Target, a nucleotidyltransferase from Ignavibacteriales: MKKELEYSIKKFEAACLRLTEGVNSVKDDLDKDGVIQRFEFTFELLWKTVKLYLEERGILCKSPKDCLQQAFKYGMISDEQVYLNMLNDRNRTSHLYDQSTSEEIYTNIKSNYVEAISYLLVKIKTD

Starting binder, a nanobody of 125 residues: QVQLVESGGGSVQAGGSLRLSCAASGNPKNILRMGWFRQGPGKEREGVASIRIFSGLTYYTDSVKGRFTISQDNAKNTIYLQMNSLKPEDTAMYFCAGTSSFRSRNLNPEDYKYWGRGTQVTVSS

Predicted starting complex, target first:
């Protein structure tokens, strides 16, 4: 049980590092697409790591939304809305979209989501 | 209660450099973003530079880009502002500030909750 969570945390941390490096090195639109792709992967690891973290504490959750809501109720995160916005933008990346949608999602990742992801990683690691 | 203490202000001639420090104490672990703000004579307080503690991303007002660098030492709960190529227009009281909100705008003083007392920077021509 603890080994599964440890492994999930290590993968999540590695994904966070790559996402942050991507944001810090963007030069063109192709780089922005790469950041969005890293965000998708990082978000999957985020909610799955939260799920394992909560399970060790006797809290079960079944979906990304449910797990984020339970994380808020448990006190892992103090601002539920930024994480729900993250889920919404993650879902938007799997639809056909125009350039303005890609730019909006990239801007949200850079402006808010990297910070929120990094905060949650630190909270999980220092608990 | 969070306390912020600035140091490093002083007088310098145009073209010179100064480095400001701001140490956070009193349970600062929930501070998400810290920044430097300044208020010149007869002016409103304006954002200069800010940093997101957990991601390391930095933001600057246009007039200081390329001249000022914000940085952090998380082990010491301290941020810095390296100010190079100083101009008389940079003369101001410089304040350190912090916020615990993900919704704070990077350089808007209204969005910061914790404030230091400020340190004077004077740049002579």
């Amino acid at each position: 049980m603890k080994k599964e969570l440890e492994y999930s945390i290590k993968k999540f941390e590695a994904a966070c590092l790559r996402l942050t490096e991507g944001v810090n090195s963007v030069k063109d639109d192709l780089d922005k697409d790469g950041v969005i792709q890293r965000f998708e992967f990082t978000f999957e690891l985020l909610w799955k790591t939260v799920k394992l973290y909560l399970e060790e504490r006797g809290i079960l959750c079944k979906s990304p939304k449910d797990c984020l809501q339970q994380a808020f109720k448990y006190g892992m995160i103090s601002d539920e809305q930024v994480y729900l916005n993250m889920l919404n933008d993650r879902n938007r990346t799997s639809h056909l979209y125009d350039q303005s949608t890609s730019e909006e999602i990239y801007t949200n990742i850079k402006s808010n989501y990297v910070e929120a992801i990094s905060y949650l990683l630190v909270k999980i690691k220092t608990d | 209660q969070v306390q912020l203490v600035e140091s490093g202000g002083g007088s310098v001639q145009a073209g010179g450099s100064l480095r400001l420090s701001c140490a956070a104490s009193g349970n600062p672990k929930n501070i998400l973003r810290m920044g430097w703000f300044r208020q010149g004579p007869g002016k409103e307080r304006e954002g200069v530079a800010s940093i997101r503690i957990f991601s390391g991303l930095t933001y600057y007002t246009d007039s200081v880009k390329g001249r000022f660098t914000i940085s952090q030492d998380n082990a010491k709960n301290t941020i810095y502002l390296q100010m190079n190529s100083l101009k008389p227009e940079d003369t101001a009281m410089y304040f350190c500030a912090g916020t615990s909100s993900f919704r704070s705008r990077n350089l808007n003083p209204e969005d910061y909750k914790y404030w230091g007392r400020g340190t004077q920077v004077t740049v002579s021509s």

The site is mostly helical. It includes the target's stretch from Lys110 to Val122, along with Thr20, Val23, Asn24, Gln81, Val82, Asn85 and the loop residue Asp79. Numbering runs sequentially along each chain and follows no antibody scheme.

All structures and binding outcomes here are computed, not measured. Each design is made from the best one so far, called the parent, and compared with it.

## Design 1

Are R52I and L57Y, both in CDR2, bad news for binding?

Yes, predicted binding suffers. In the parent, Arg52 hydrogen-bonds to the backbone of target Ser111 and forms a salt bridge with Glu115, while the binder's Leu57 only grazes the site. The variant cannot be placed reliably, so contacts do not show which edit is responsible. Neither is kept.

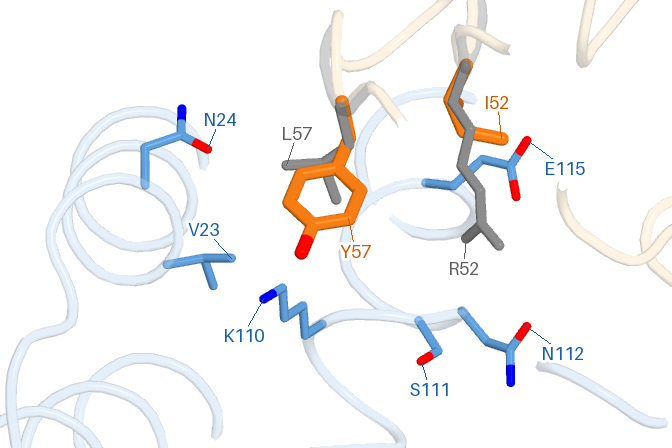
R52I and L57Y, overlaid on the parent's pose near target Val23, Ser111 and Glu115, with old side chains gray, new ones orange and target residues blue. The close-ups each come from a single predicted structure, whose polar contacts are dashed; some don't hold up in repeat predictions, and the text doesn't count them.

## Design 2

Does binding survive N30D in CDR1 intact?

Yes, and it is predicted to improve. The binder's Asn30 brushes target Tyr119, and Asp30 brushes both Tyr119 and Lys123. A negative charge near that lysine may help, though the contact is slight. This design becomes the parent.

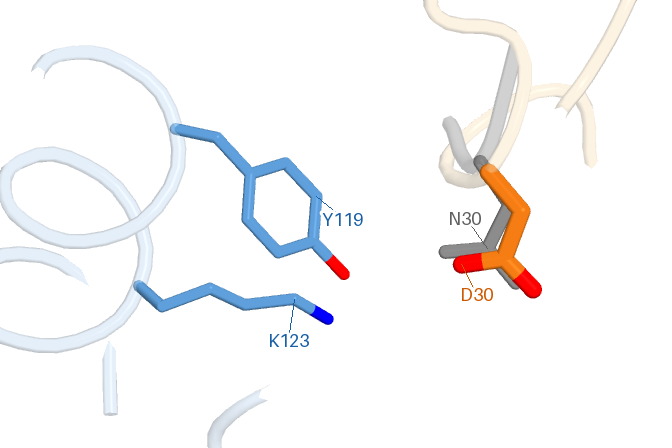
N30D beside target Tyr119 and Lys123.

## Design 3

Would a variant with R33L in CDR1 and I53R in CDR2 bind better or worse than the parent?

Far better, by prediction. The binder's Arg33 has a salt bridge to target Glu115, whereas Leu33 makes no lasting contact, and Arg52 loses its bridge to Glu115 too. In exchange, position 53, previously out of contact, forms a backbone hydrogen bond to that glutamate, as do the binder's Phe54 and Ser55.

The CDR2 backbone may hold the carboxylate more snugly than flexible arginines do, but neither edit can be credited alone. Both carry forward.

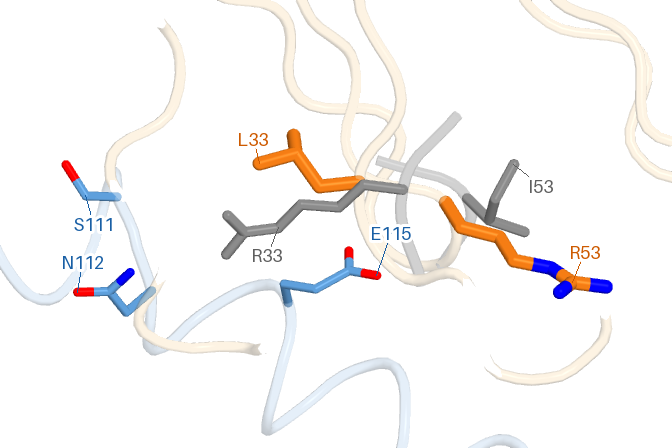
R33L and I53R with target Ser111, Asn112 and Glu115.

## Design 4

Is F102R in CDR3 likely to hurt the interaction?

Yes, the modelled interaction is far worse. The binder's Phe102 rests against target Asp79, Val82, Glu115, Ala116 and Tyr119, and its backbone bonds to Asn112. With arginine, no dependable pose emerges. A charged group probably suits this largely nonpolar patch poorly, and Phe102 stays.

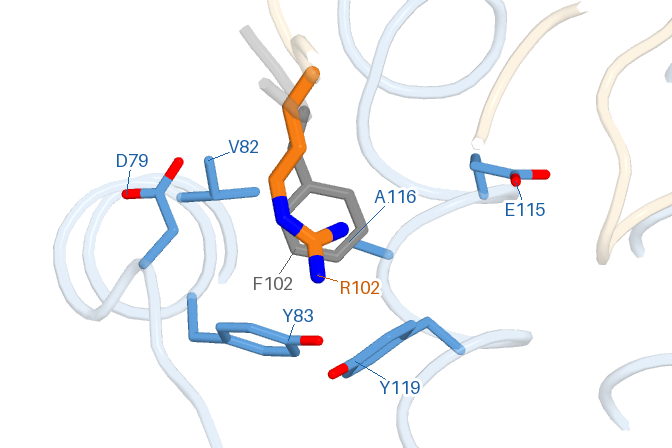
F102R among target Asp79, Val82, Ala116 and Tyr119.

## Design 5

What would you expect from G56A in CDR2 together with R103K in CDR3?

Expect much weaker binding. The binder's Arg103 forms a salt bridge with target Asp79 and lies against Val82, while lysine merely skims Asn85 and Asn112. Ala56 gives up glycine's faint contact with target Glu115. The binder also loses Tyr59's packing and Phe102's backbone bond.

Positive charge alone may not replace arginine's broad guanidinium group, or alanine may strain CDR2. Both edits are dropped.

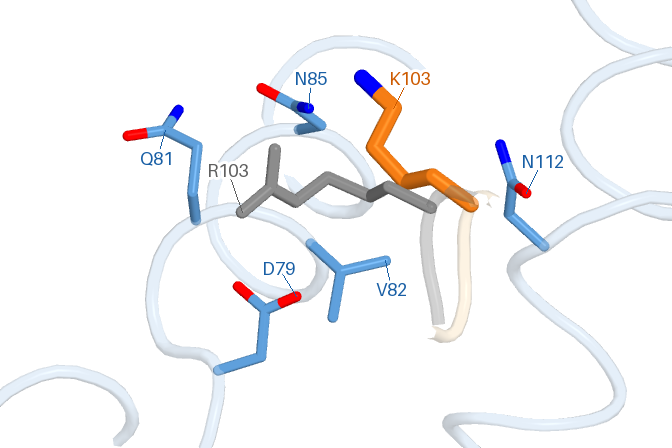
R103K near target Asp79, Val82, Asn85 and Asn112.

## Design 6

Does N106P in CDR3 reduce affinity?

No, predicted affinity holds about steady. The binder's Asn106 lightly touches target Ser111, and proline sits more closely against it with no evident benefit. The parent is unchanged.

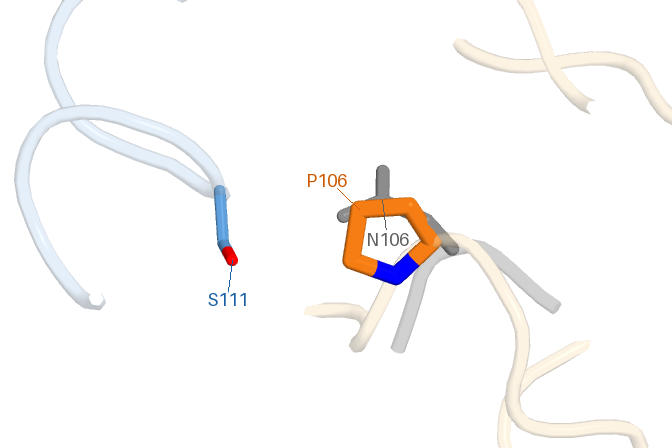
N106P beside target Ser111.

## Design 7

Do L32V in CDR1 and R52G in CDR2 spell trouble for binding?

No, predicted binding rises. The binder's Leu32 gives up its packing against target Tyr119, and Arg52 its bond to target Ser111. Both replacements only graze target Glu115, but the binder's Ser55 now packs against it.

Removing bulk may let CDR2 settle around the glutamate, although the two edits' contributions cannot be separated. This is the new parent.

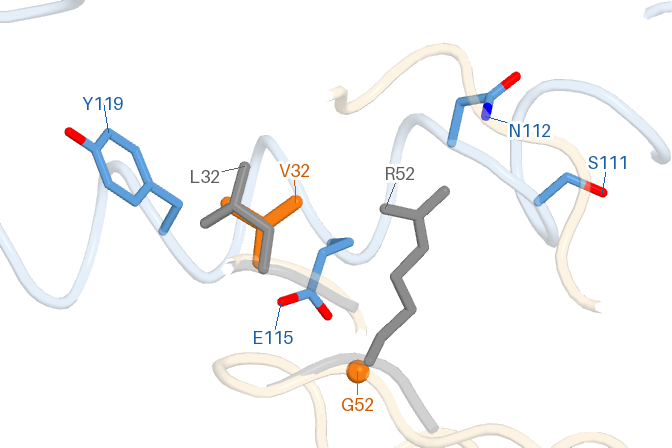
R52G and L32V with target Ser111, Glu115 and Tyr119.

## Design 8

Does binding come through K29G in CDR1 and K113E in CDR3 intact?

Yes, computed binding is about the same. Neither binder position has a lasting target contact before or after, which may explain why the change in charge matters so little. The parent stays.

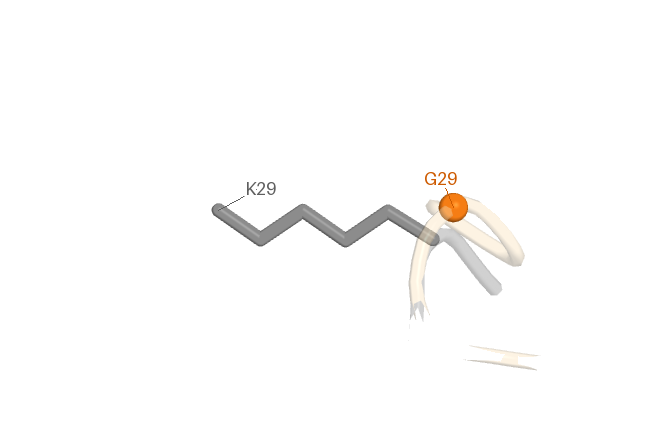
K29G, with no target residue near enough to draw.

## Design 9

Would R53I in CDR2 with R105N in CDR3 bind better or worse than the parent?

Neither: the prediction is about level. The binder's Ile53 keeps the bond that Arg53 makes to target Glu115, plausibly because it comes from the backbone and needs no arginine side chain. Asn105 loses only Arg105's glancing contacts around target Ser111. Neither edit is adopted.

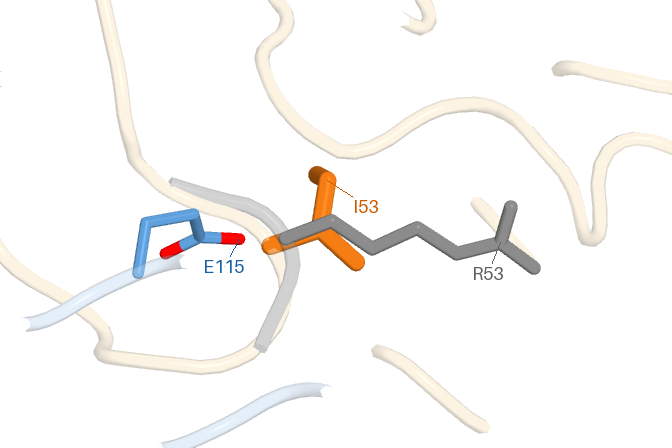
R53I beside target Glu115.

## Design 10

Is Y59H, at the end of CDR2, likely to harm the interaction?

No, it is predicted to stay much the same. The binder's Tyr59 leans on target Lys110 and hydrogen-bonds to its backbone. Histidine keeps only the packing, suggesting that this bond adds little. The parent retains Tyr59.

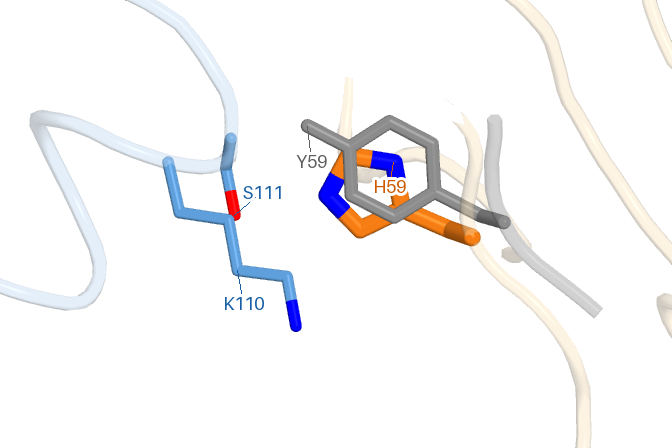
Y59H with target Lys110 and Ser111.

## Design 11

What should happen if F102I is applied to CDR3?

Expect far weaker binding. Isoleucine still touches target Val82 and Ala116 and keeps the backbone bond to Asn112, but no longer packs against Asp79, Glu115 or Tyr119. The binder's Ser104 also loses its backbone bond to target Asn112. Being hydrophobic seems insufficient without the ring's reach, and the edit is discarded.

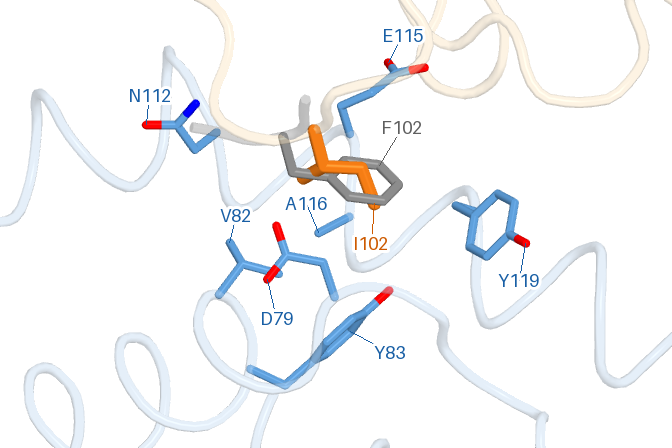
F102I among target Val82, Asn112, Ala116 and Tyr119.

## Design 12

Do F54L and S55N in CDR2, with R103E in CDR3, lower affinity?

Yes, predicted affinity falls sharply. Like Phe54, the binder's Leu54 meets target Ser118, Tyr119 and Val122, but it loses Glu115. Asn55 keeps a hydrogen bond to that glutamate without serine's packing, and the backbone bonds from binder positions 53 to 55 vanish. Glu103 replaces the salt bridge to target Asp79 with a like charge.

Elsewhere in the binder, Phe102 loses its backbone bond and Leu57 gains contact with target Asn24. Both repulsion and a looser hold on Glu115 could contribute. None of the edits is kept.

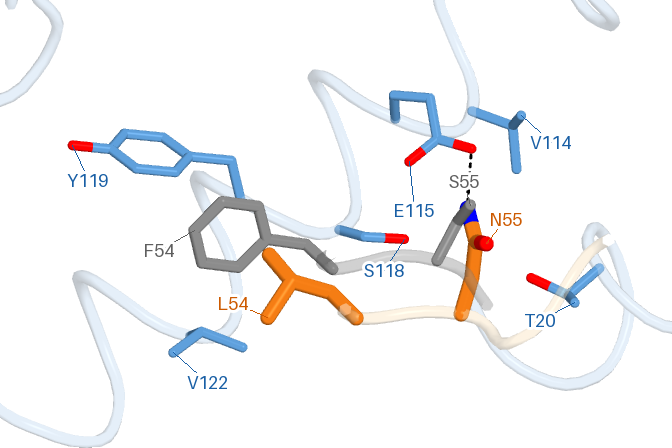
F54L and S55N near target Val114, Glu115, Tyr119 and Val122.

## Design 13

Are F102V and N106L, both in CDR3, bad news?

Yes, modelled binding suffers greatly. The binder's Val102 reaches target Asp79, Val82 and Ala116 but misses Glu115 and Tyr119, which phenylalanine covers. Leu106 trades asparagine's hydrogen bond to target Ser111 for packing, and Arg103 adds packing against target Asp79. The missing ring is a likely cause, as in design 11, though N106L may share the blame. The parent stands.

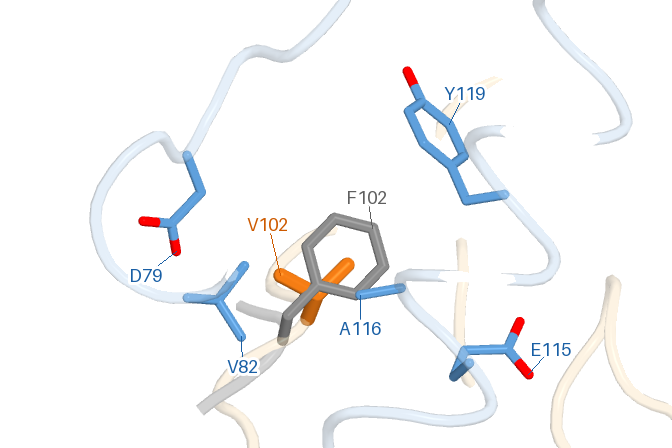
F102V among target Asp79, Val82, Ala116 and Tyr119.

## Design 14

Does binding withstand K29G in CDR1 plus Y112F and K113E in CDR3?

Yes, and the prediction improves. None of these binder positions holds a target contact before or after, and Phe102 loses its packing against target Asp79, so contacts do not explain the gain. Design 8 makes the same two lysine edits on the same parent to little effect, which points to Y112F, alone or in combination with them. All three carry forward.

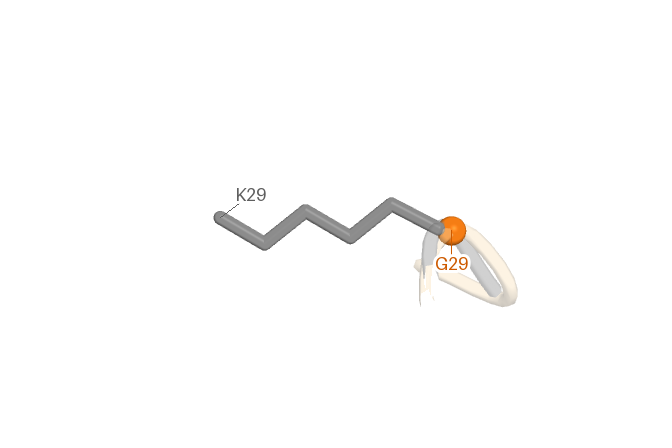
K29G, with no target residue within drawing range.

## Design 15

Would S55P and Y59S in CDR2, with F102Y in CDR3, bind better or worse than the parent?

Far worse, by prediction, and the variant has no reliable pose. In the parent, Ser55 bonds to target Glu115 through both backbone and side chain, and proline lacks both donors. Ser59 may be too short to lean on target Lys110, and Tyr102 may push a hydroxyl into the patch around target Val82 and Ala116. Any of these could matter, and all three edits are dropped.

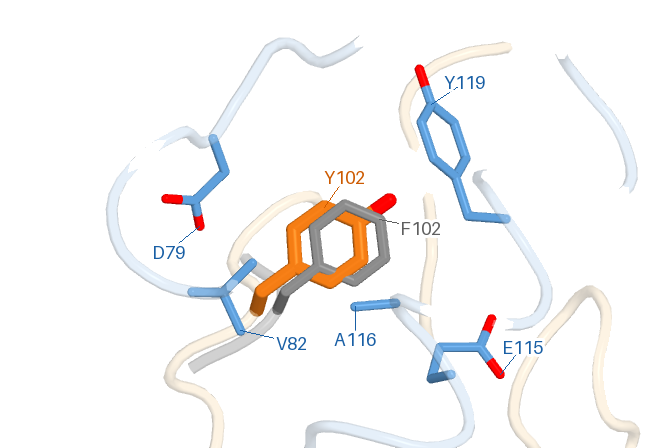
F102Y, overlaid on the parent's pose near target Val82, Ala116 and Tyr119.

## What the target wants

The best design is design 14, which is predicted to bind far better than the start. It carries K29G, N30D, L32V, R33L, R52G, I53R, Y112F and K113E.

Its sequence: QVQLVESGGGSVQAGGSLRLSCAASGNPGDIVLMGWFRQGPGKEREGVASIGRFSGLTYYTDSVKGRFTISQDNAKNTIYLQMNSLKPEDTAMYFCAGTSSFRSRNLNPEDFEYWGRGTQVTVSS

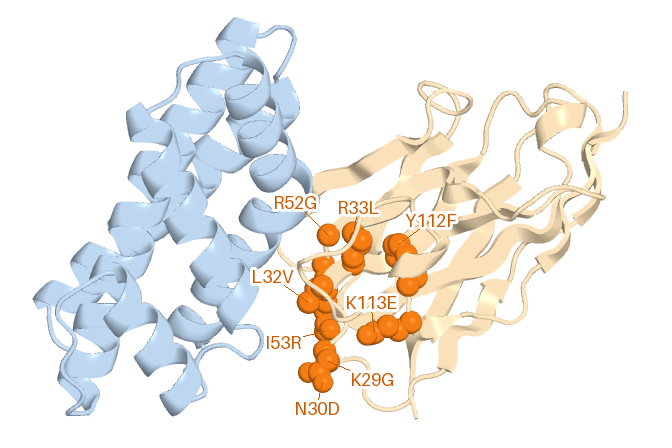
The final complex, with the target pale blue, the binder pale orange and side chains that differ from the start as orange spheres.

The predictions favor holding target Glu115 with the backbone of binder residues 53 to 55 and the hydroxyl of Ser55, in preference to salt bridges from positions 33 and 52. Position 53 appears to accept arginine or isoleucine. Nearby, nonpolar side chains cover the helices: Phe54 on target Ser118, Tyr119 and Val122, and Leu57 on target Thr20, Val23 and Val114. Either tyrosine or histidine at 59 can rest on target Lys110.

In CDR3, the clearest predicted preference is phenylalanine at 102, spanning target Val82, Glu115, Ala116 and Tyr119. Arginine at 103, paired with target Asp79, also looks favored, while Ser104 and Asn106 add hydrogen bonds to target Asn112 and Ser111, respectively.

The predictions argue against arginine or smaller branched side chains at 102. Less certainly, because those edits come in groups, they also discourage lysine or glutamate at 103 and changes to Phe54, Ser55 or Gly56.